# A nanobody against a bacterial ribbon-helix-helix protein

The target is a ribbon-helix-helix domain-containing protein from bacteria.

Target sequence: MTYSTLGQPRSIRINGRRTSLRLEPVAWLSLFDIAEREAMSPDELIERIATEKAPERCLASAVRVFVADYWQQGGHL

Starting nanobody, numbered sequentially rather than by an antibody scheme: QVQLVETGGGLVQAGGSLRLSCAASGNTSGIFALGWYRQAPGKQRELVAAISRRGHTEYADSVQGRFTISRDNAKNAVYLQMNSLTPEDTAVYFCNAVAMNRVAGGGPIHYWGQGTQVTVSS

Co-folded model of the target and the binder:
Amino acid sequence: MTYSTLGQPRSIRINGRRTSLRLEPVAWLSLFDIAEREAMSPDELIERIATEKAPERCLASAVRVFVADYWQQGGHL
Amino acid sequence: QVQLVETGGGLVQAGGSLRLSCAASGNTSGIFALGWYRQAPGKQRELVAAISRRGHTEYADSVQGRFTISRDNAKNAVYLQMNSLTPEDTAVYFCNAVAMNRVAGGGPIHYWGQGTQVTVSS
Repeated sequence: MTYSTLGQPRSIRINGRRTSLRLEPVAWLSLFDIAEREAMSPDELIERIATEKAPERCLASAVRVFVADYWQQGGHL
Repeated sequence: QVQLVETGGGLVQAGGSLRLSCAASGNTSGIFALGWYRQAPGKQRELVAAISRRGHTEYADSVQGRFTISRDNAKNAVYLQMNSLTPEDTAVYFCNAVAMNRVAGGGPIHYWGQGTQVTVSS
């Protein structure tokens, strides 16, 4: 399926620094649902993902994998 | 195993309004997001609006403030209210549903409707 998958980059705070992250709209929506379900801000959730990812993996990739895995694992961190 | 049926497309004059509807049926228990994409001739399919199960929304910049997405969780339906239409909104509009993939390591599953034509005349 061919379509435009990326939305606008969003400014997020990680470890006190602002950075830019571009994800598919569905990934953002799922991330927001997860954050709300886990009683975290989206920035806190992304910061946790950034801390736990392999150092060589880029953040966007880590977020996409996290979102997919979260729901497959029954909705638990 | 999710079927999506769009209704509400048609021909409208610039400045007019349309409301698109989409009903999801089949095994819908895993759907966590519903949305609308559009594709004009010679262009790639692009996001118009999406809404999560918990009500978070995303809009394309070009439609922000003119279009409103909503959902009825009891009916597994999604709606797109399109106001202040312009000829640039002319496209085939596709309903989209995103479901959890129960296969380990698999990504989310996207389902698409057949599309409904929206034509905005000047």

Every structure and outcome here is a computed prediction, with no experimental measurement behind it.

## CDR1, CDR2 and the helix around target Asp33

Round 1 makes two swaps in the binder, serine 52 to arginine in CDR2 and glycine 106 to asparagine in CDR3. Ser52 hydrogen-bonds to target Asp33, while Gly106 only grazes target Ala68. The predicted affinity trails that of the parent, meaning the best design so far, and the pair is dropped. The variant cannot be placed reliably on the target. Arginine might seem a natural partner for aspartate, but a site that fits serine may have no room for it. This round alone cannot separate the two swaps.

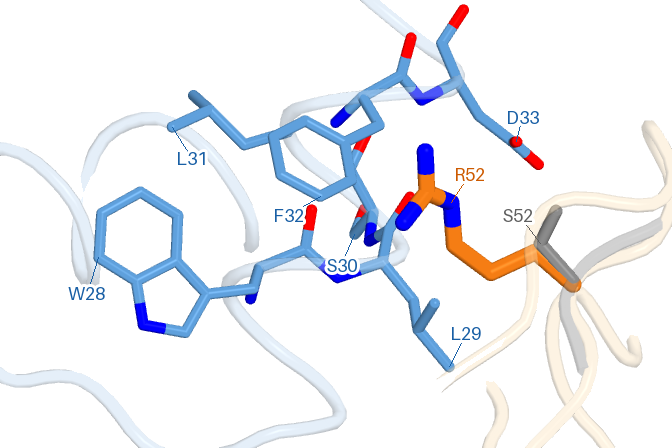
Serine 52 to arginine, laid onto the parent's pose, with the old side chain gray, the new one orange and target residues Trp28 through Asp33 blue. In every panel, a dashed line is a polar contact in that particular model; some don't hold up in repeat predictions, and the text doesn't count them.

Round 2 combines phenylalanine 32 to tyrosine in CDR1 with arginine 54 to valine in CDR2. The binder's Phe32 rests on target Ser30, and Arg54 lies against target Asp33 and Glu36, forming a salt bridge with the latter. If tested, this pair should come out behind the parent. No dependable pose emerges. The added hydroxyl could be awkward to bury, or the short, neutral valine could serve the acidic patch poorly, but neither swap is isolated.

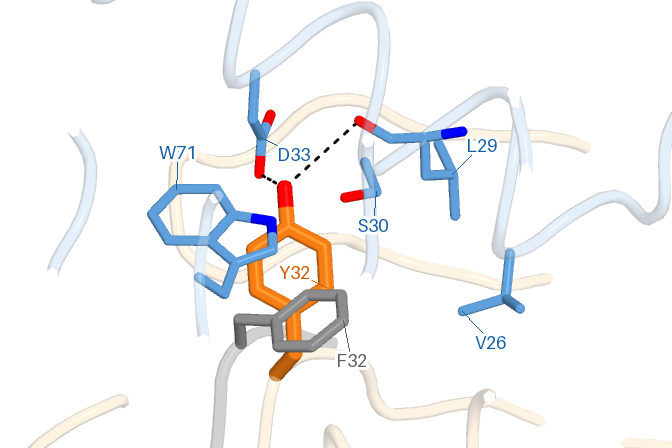
Phenylalanine 32 to tyrosine, with target Val26, Leu29, Ser30, Asp33 and Trp71.

## Along CDR3 and CDR2

Round 3 changes glycine 107 to asparagine, at a CDR3 position with no lasting target contact. With this swap applied, binding is presumably maintained, and as with any tie the parent stays. Asn107 finds no partner either. Elsewhere, binder Arg54 adds a backbone hydrogen bond to target Asp33 and packing against target Arg37, and binder Met100 meets target Ala68, all without a net predicted benefit.

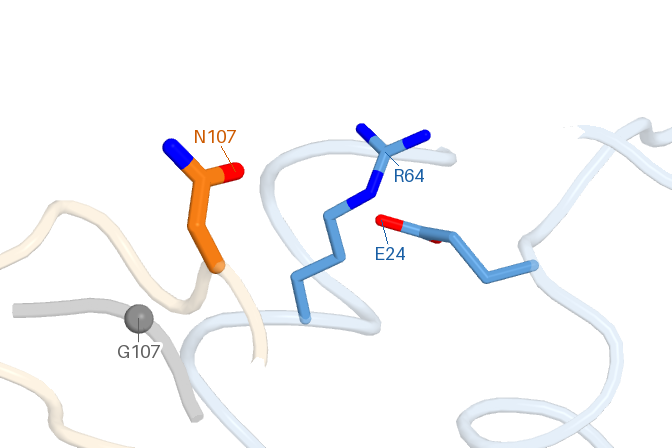
Glycine 107 to asparagine, with the old binder laid onto the new pose beside target Glu24 and Arg64.

Round 4 takes glycine 106, with its faint touch on target Ala68, to tyrosine. Predicted affinity for the target is maintained. The ring settles on nothing, which suggests that it sits in solvent. Backbone hydrogen bonds appear from binder Arg45 to target Thr2 and from binder Arg54 to target Asp33, but they do not shift the outcome.

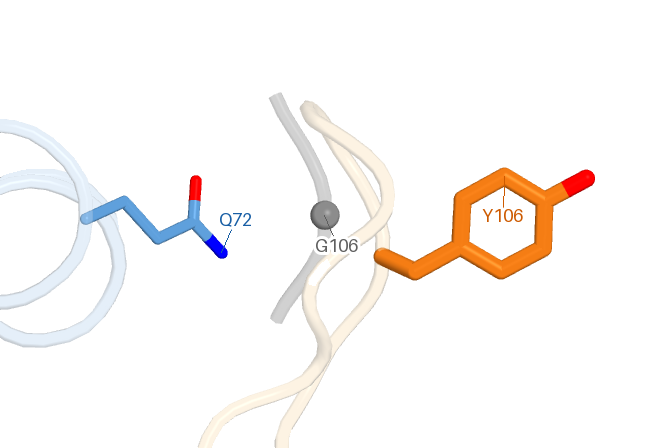
Glycine 106 to tyrosine, with target Gln72.

Round 5 swaps the same glycine 106, next to target Ala68, to leucine. The modelled affinity matches that of the parent. Leu106 just brushes target Gln72, probably burying too little of its nonpolar surface to matter.

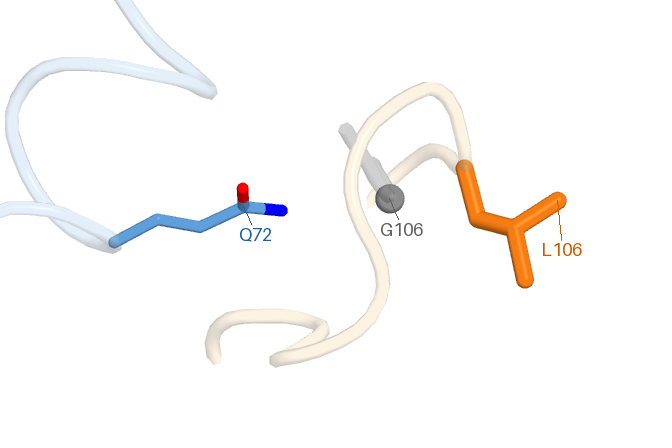
Glycine 106 to leucine, with target Gln72.

Round 6 changes valine 98 to threonine at the start of CDR3, where the valine sits against target Val26. In a test, this should come out level with the parent. Thr98 keeps that contact, and binder Glu58 picks up target Pro25. Threonine has nearly the same branched shape as valine, so the site appears indifferent to a little polarity at this size.

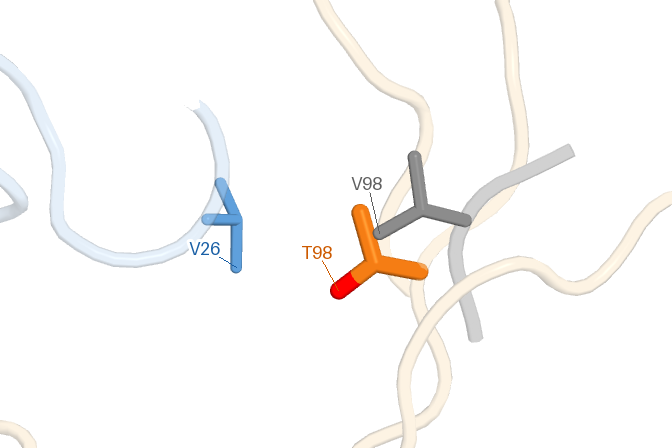
Valine 98 to threonine, with target Val26.

Round 7 changes threonine 57 to serine in CDR2, at a residue that skims target Leu29. Binding is expected to hold steady. Ser57 makes the same marginal contact, so the missing methyl group was probably doing little.

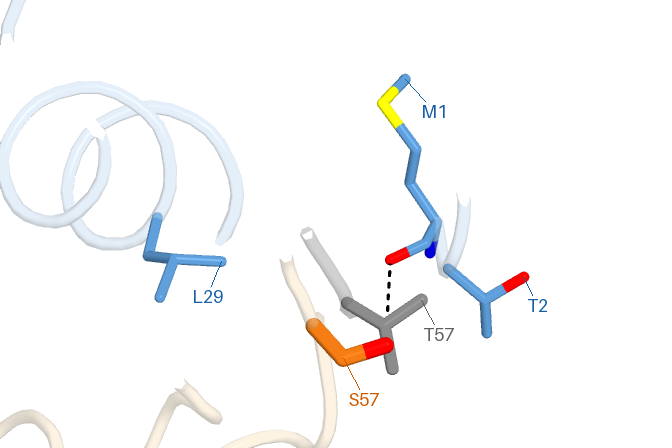
Threonine 57 to serine, with target Met1, Thr2 and Leu29.

Round 8 swaps serine 52, the hydrogen-bond partner of target Asp33, to threonine. Computed affinity for the target worsens, and the complex has no trustworthy pose. Threonine keeps the hydroxyl and adds only a methyl group. The likely reading is that space against the target helix is tight, or that branching turns the hydroxyl away from the carboxylate.

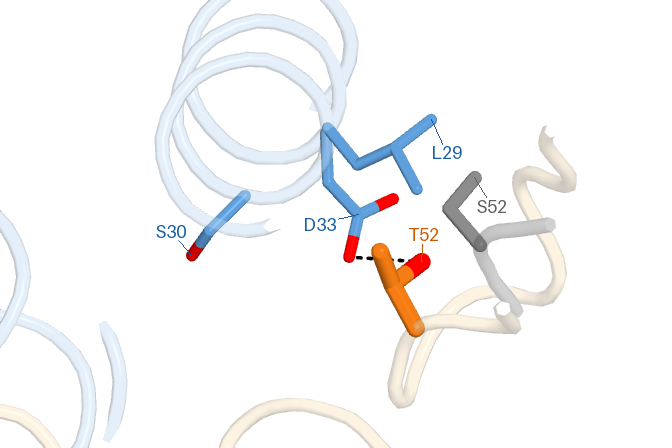
Serine 52 to threonine, with target Leu29, Ser30 and Asp33.

Round 9 changes alanine 104 to glycine in CDR3, where the alanine scarcely reaches target Gln72. The predicted affinity is on a par with the parent's. The backbone of Gly104 now hydrogen-bonds to target Gln72, that of binder Gly105 to target Asp69, and that of binder Arg54 to target Asp33. The cost of ordering a more flexible loop may cancel what these bonds offer.

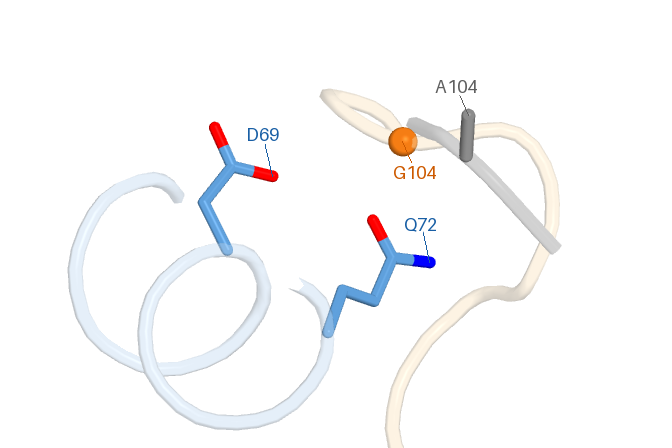
Alanine 104 to glycine, with target Asp69 and Gln72.

Round 10 changes glycine 106, at the fringe of target Ala68, to threonine. If tested, it should finish even with the parent. Thr106 holds no persistent contact. With aromatic, aliphatic and small polar side chains all tolerated, this position seems to lie outside the working interface, which makes Arg52 the likelier culprit in round 1.

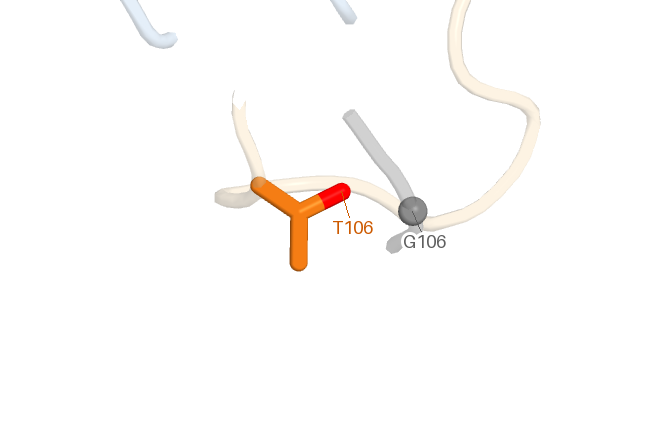
Glycine 106 to threonine, with the old binder laid onto the new pose and no target residue near enough to draw.

Round 11 changes serine 52 to leucine, replacing the hydroxyl that bonds to target Asp33. With this swap applied, binding is presumably reduced. Again the binder finds no convincing placement. Arginine, threonine and leucine differ widely in chemistry but are all larger than serine, so crowding is the simplest explanation that covers them all.

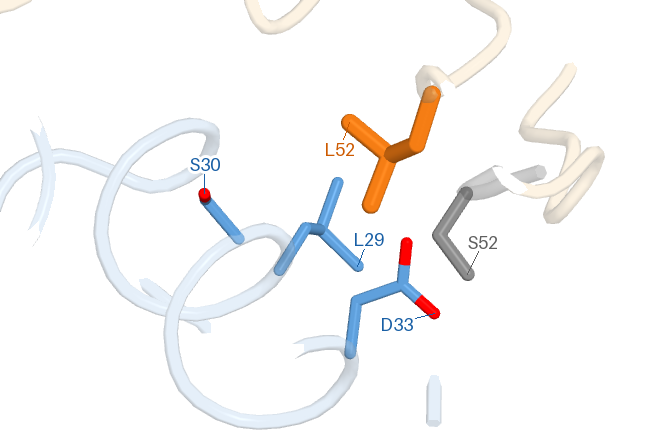
Serine 52 to leucine, with target Leu29, Ser30 and Asp33.

Round 12 swaps arginine 53 to aspartate in CDR2, where the arginine makes only glancing contact with target Asp33. Predicted affinity improves, and this variant becomes the parent. Asp53 is just as peripheral, and the only addition is binder Glu58 against target Pro25, which also appeared in round 6 without benefit. The contacts do not explain the result, and simple charge pairing would suggest the opposite.

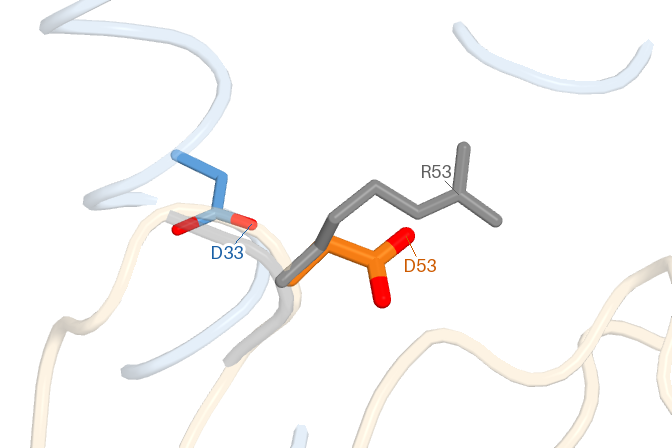
Arginine 53 to aspartate, with target Asp33.

Round 13 pairs isoleucine 51 to asparagine in CDR2 with arginine 102 to lysine in CDR3. The old residues lightly touch target Leu29 and Gln72, respectively. The computed affinity falls short of the parent's, so neither swap is kept. Both light contacts survive, but packing is lost between binder Phe32 and target Val26, binder Tyr37 and target Tyr3, and binder Glu58 and target Pro25. Ile51 usually faces a nanobody's core, so a polar replacement might unsettle the binding face, though the lysine cannot be cleared.

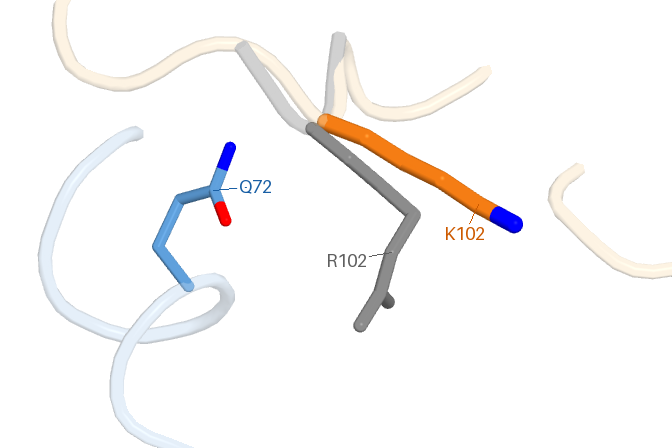
Arginine 102 to lysine, with target Gln72.

## The surface around target Val26

Round 14 brings alanine 33 to valine in CDR1 and proline 108 to phenylalanine in CDR3. Ala33 hardly reaches target Leu29, and Pro108 has no stable partner. If tested, the pair should come out ahead of the parent, and both swaps are carried forward. Val33 now presses on target Val26 and Leu29, and Phe108 covers target Val26 and Ala27, although binder His56 loses its packing against target Glu36. Burying this nonpolar end of the helix from both loops plausibly accounts for the gain, but the credit cannot be divided.

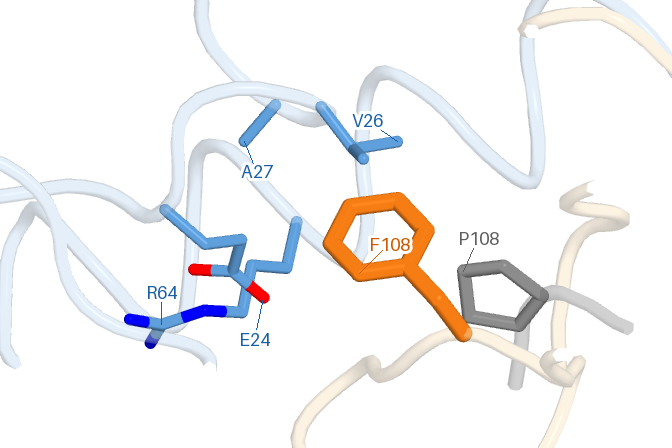
Proline 108 to phenylalanine, with target Glu24, Val26, Ala27 and Arg64.

Round 15 changes the binder's phenylalanine 32 to leucine. In this parent the ring lies on target Val26 and Ser30. With the swap applied, binding is predicted to strengthen, and Leu32 joins the parent. It nestles against target Val26 and Trp71. Further off, binder His110 gains packing against target Thr5 and a hydrogen bond to target Glu24, and the binder's framework Trp112 hydrogen-bonds to target Tyr3. A smaller side chain that is still hydrophobic may let the whole face seat better.

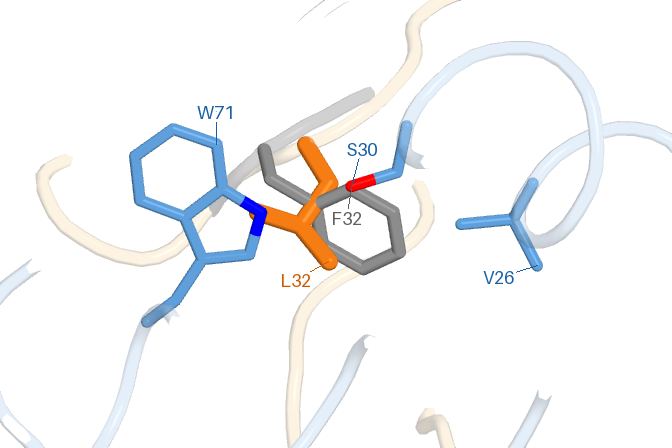
Phenylalanine 32 to leucine, with target Val26, Ser30 and Trp71.

Round 16 takes valine 98, still resting on target Val26, to glycine. Modelled affinity improves, and the swap is kept. Gly98 itself almost loses touch with Val26, but binder His110 now packs there, while binder Leu32 reaches target Ser30 and binder Trp112 reaches target Thr5. Binder Glu58 lets go of target Pro25. Removing the side chain probably lets its neighbours close in. That would fit the tie with valine-sized threonine, although that swap was made in an earlier parent.

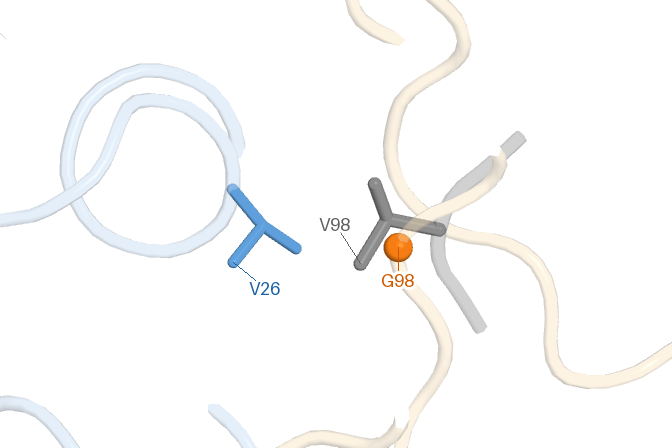
Valine 98 to glycine, with target Val26.

## The helix face from target Ser30 to Glu36

Round 17 swaps aspartate 53 to serine. In this parent, Asp53 hydrogen-bonds through its backbone to target Asp33. The expected affinity equals that of the parent, which keeps its aspartate. Ser53 retains the backbone bond and also engages Asp33 with its hydroxyl. Since a neutral residue does as well, the gain in round 12 may owe more to removing arginine than to adding a negative charge.

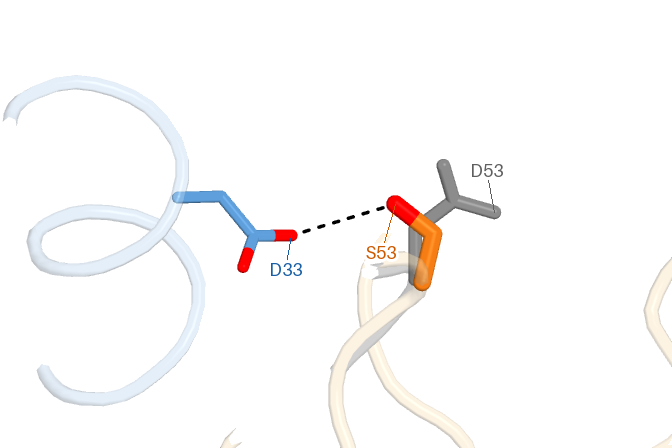
Aspartate 53 to serine, with target Asp33.

Round 18 combines arginine 54 to isoleucine with glycine 107 to threonine. Arg54 lies along target Asp33 and Glu36, with a backbone hydrogen bond to the first and a salt bridge to the second, and Gly107 now grazes target Ala68. In a test, the pair should run level with the parent, so it is not adopted. Ile54 keeps the packing but neither polar interaction, Thr107 stays marginal, and the backbone of binder Gly106 bonds to target Asp69. The salt bridge looks dispensable, as exposed ones often are, unless the second swap compensates. That casts some suspicion on Tyr32 in round 2, without settling the matter.

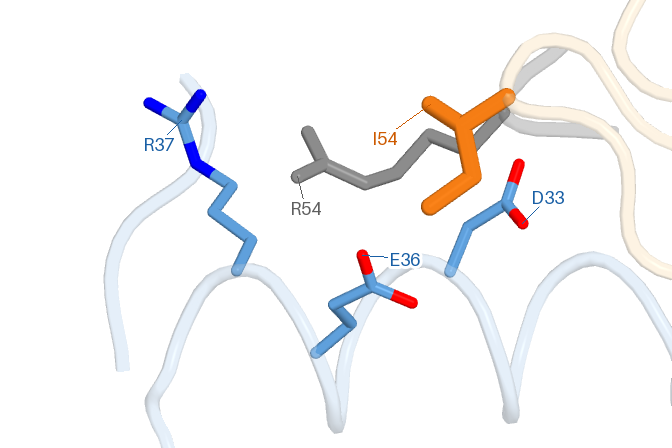
Arginine 54 to isoleucine, with target Asp33, Glu36 and Arg37.

Round 19 changes leucine 32 to threonine, where the leucine contacts target Val26, Ser30 and Trp71. With this swap applied, binding is presumably weakened, and Leu32 stays. Thr32 hydrogen-bonds to Ser30 but gives up the leucine's packing. Binder Phe108 also comes away from target Arg64, while binder Glu58 regains target Pro25. A hydrogen bond seems a poor trade for filling this largely nonpolar space.

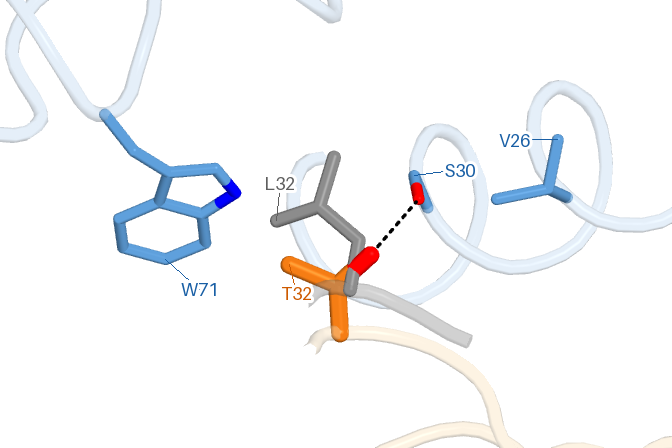
Leucine 32 to threonine, with target Val26, Ser30 and Trp71.

## The whole interface

The best design is the parent that emerges from round 16. It carries phenylalanine 32 to leucine, alanine 33 to valine, arginine 53 to aspartate, valine 98 to glycine and proline 108 to phenylalanine. It is predicted to bind far better than the starting nanobody, and its interface is modelled with confidence.

Final sequence: QVQLVETGGGLVQAGGSLRLSCAASGNTSGILVLGWYRQAPGKQRELVAAISDRGHTEYADSVQGRFTISRDNAKNAVYLQMNSLTPEDTAVYFCNAGAMNRVAGGGFIHYWGQGTQVTVSS

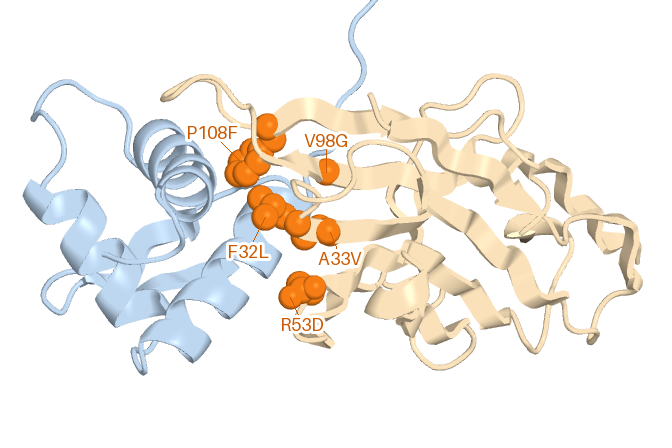
The final complex, with the target pale blue, the binder pale orange and the side chains that differ from the start as orange spheres.

The predictions favor a binder that encloses target Val26 with well-fitted hydrophobic side chains. Leucine at binder position 32 bridges to target Trp71 and does better than the larger phenylalanine or the polar threonine. Binder Val33 and Phe108 are favored as a pair, the valine reaching target Leu29 and the ring spanning target Ala27, Arg64, Val67 and Ala68. Glycine is preferred at binder position 98, apparently to leave room for this packing.

Against the acidic part of the helix, the predictions favor keeping the small hydroxyl side chain of binder Ser52, bonded to target Asp33. Positive charge nearby seems unnecessary: binder position 53 does well with aspartate or serine, and position 54 accepts isoleucine, at least alongside Thr107. At the edges, binder His56 hydrogen-bonds to target Glu36, binder Glu58 pairs with target Arg10, binder His110 bonds to target Glu24, and the framework covers target Tyr3 and Thr5, though no swap probes these contacts directly.

The changes to avoid, on these predictions, are extra bulk at binder position 52, arginine at 53, a short polar residue at 32 and, less certainly, a polar residue at 51. The swaps tried at 57, 104, 106 and 107 leave predicted binding about where it was, even when new hydrogen bonds appear.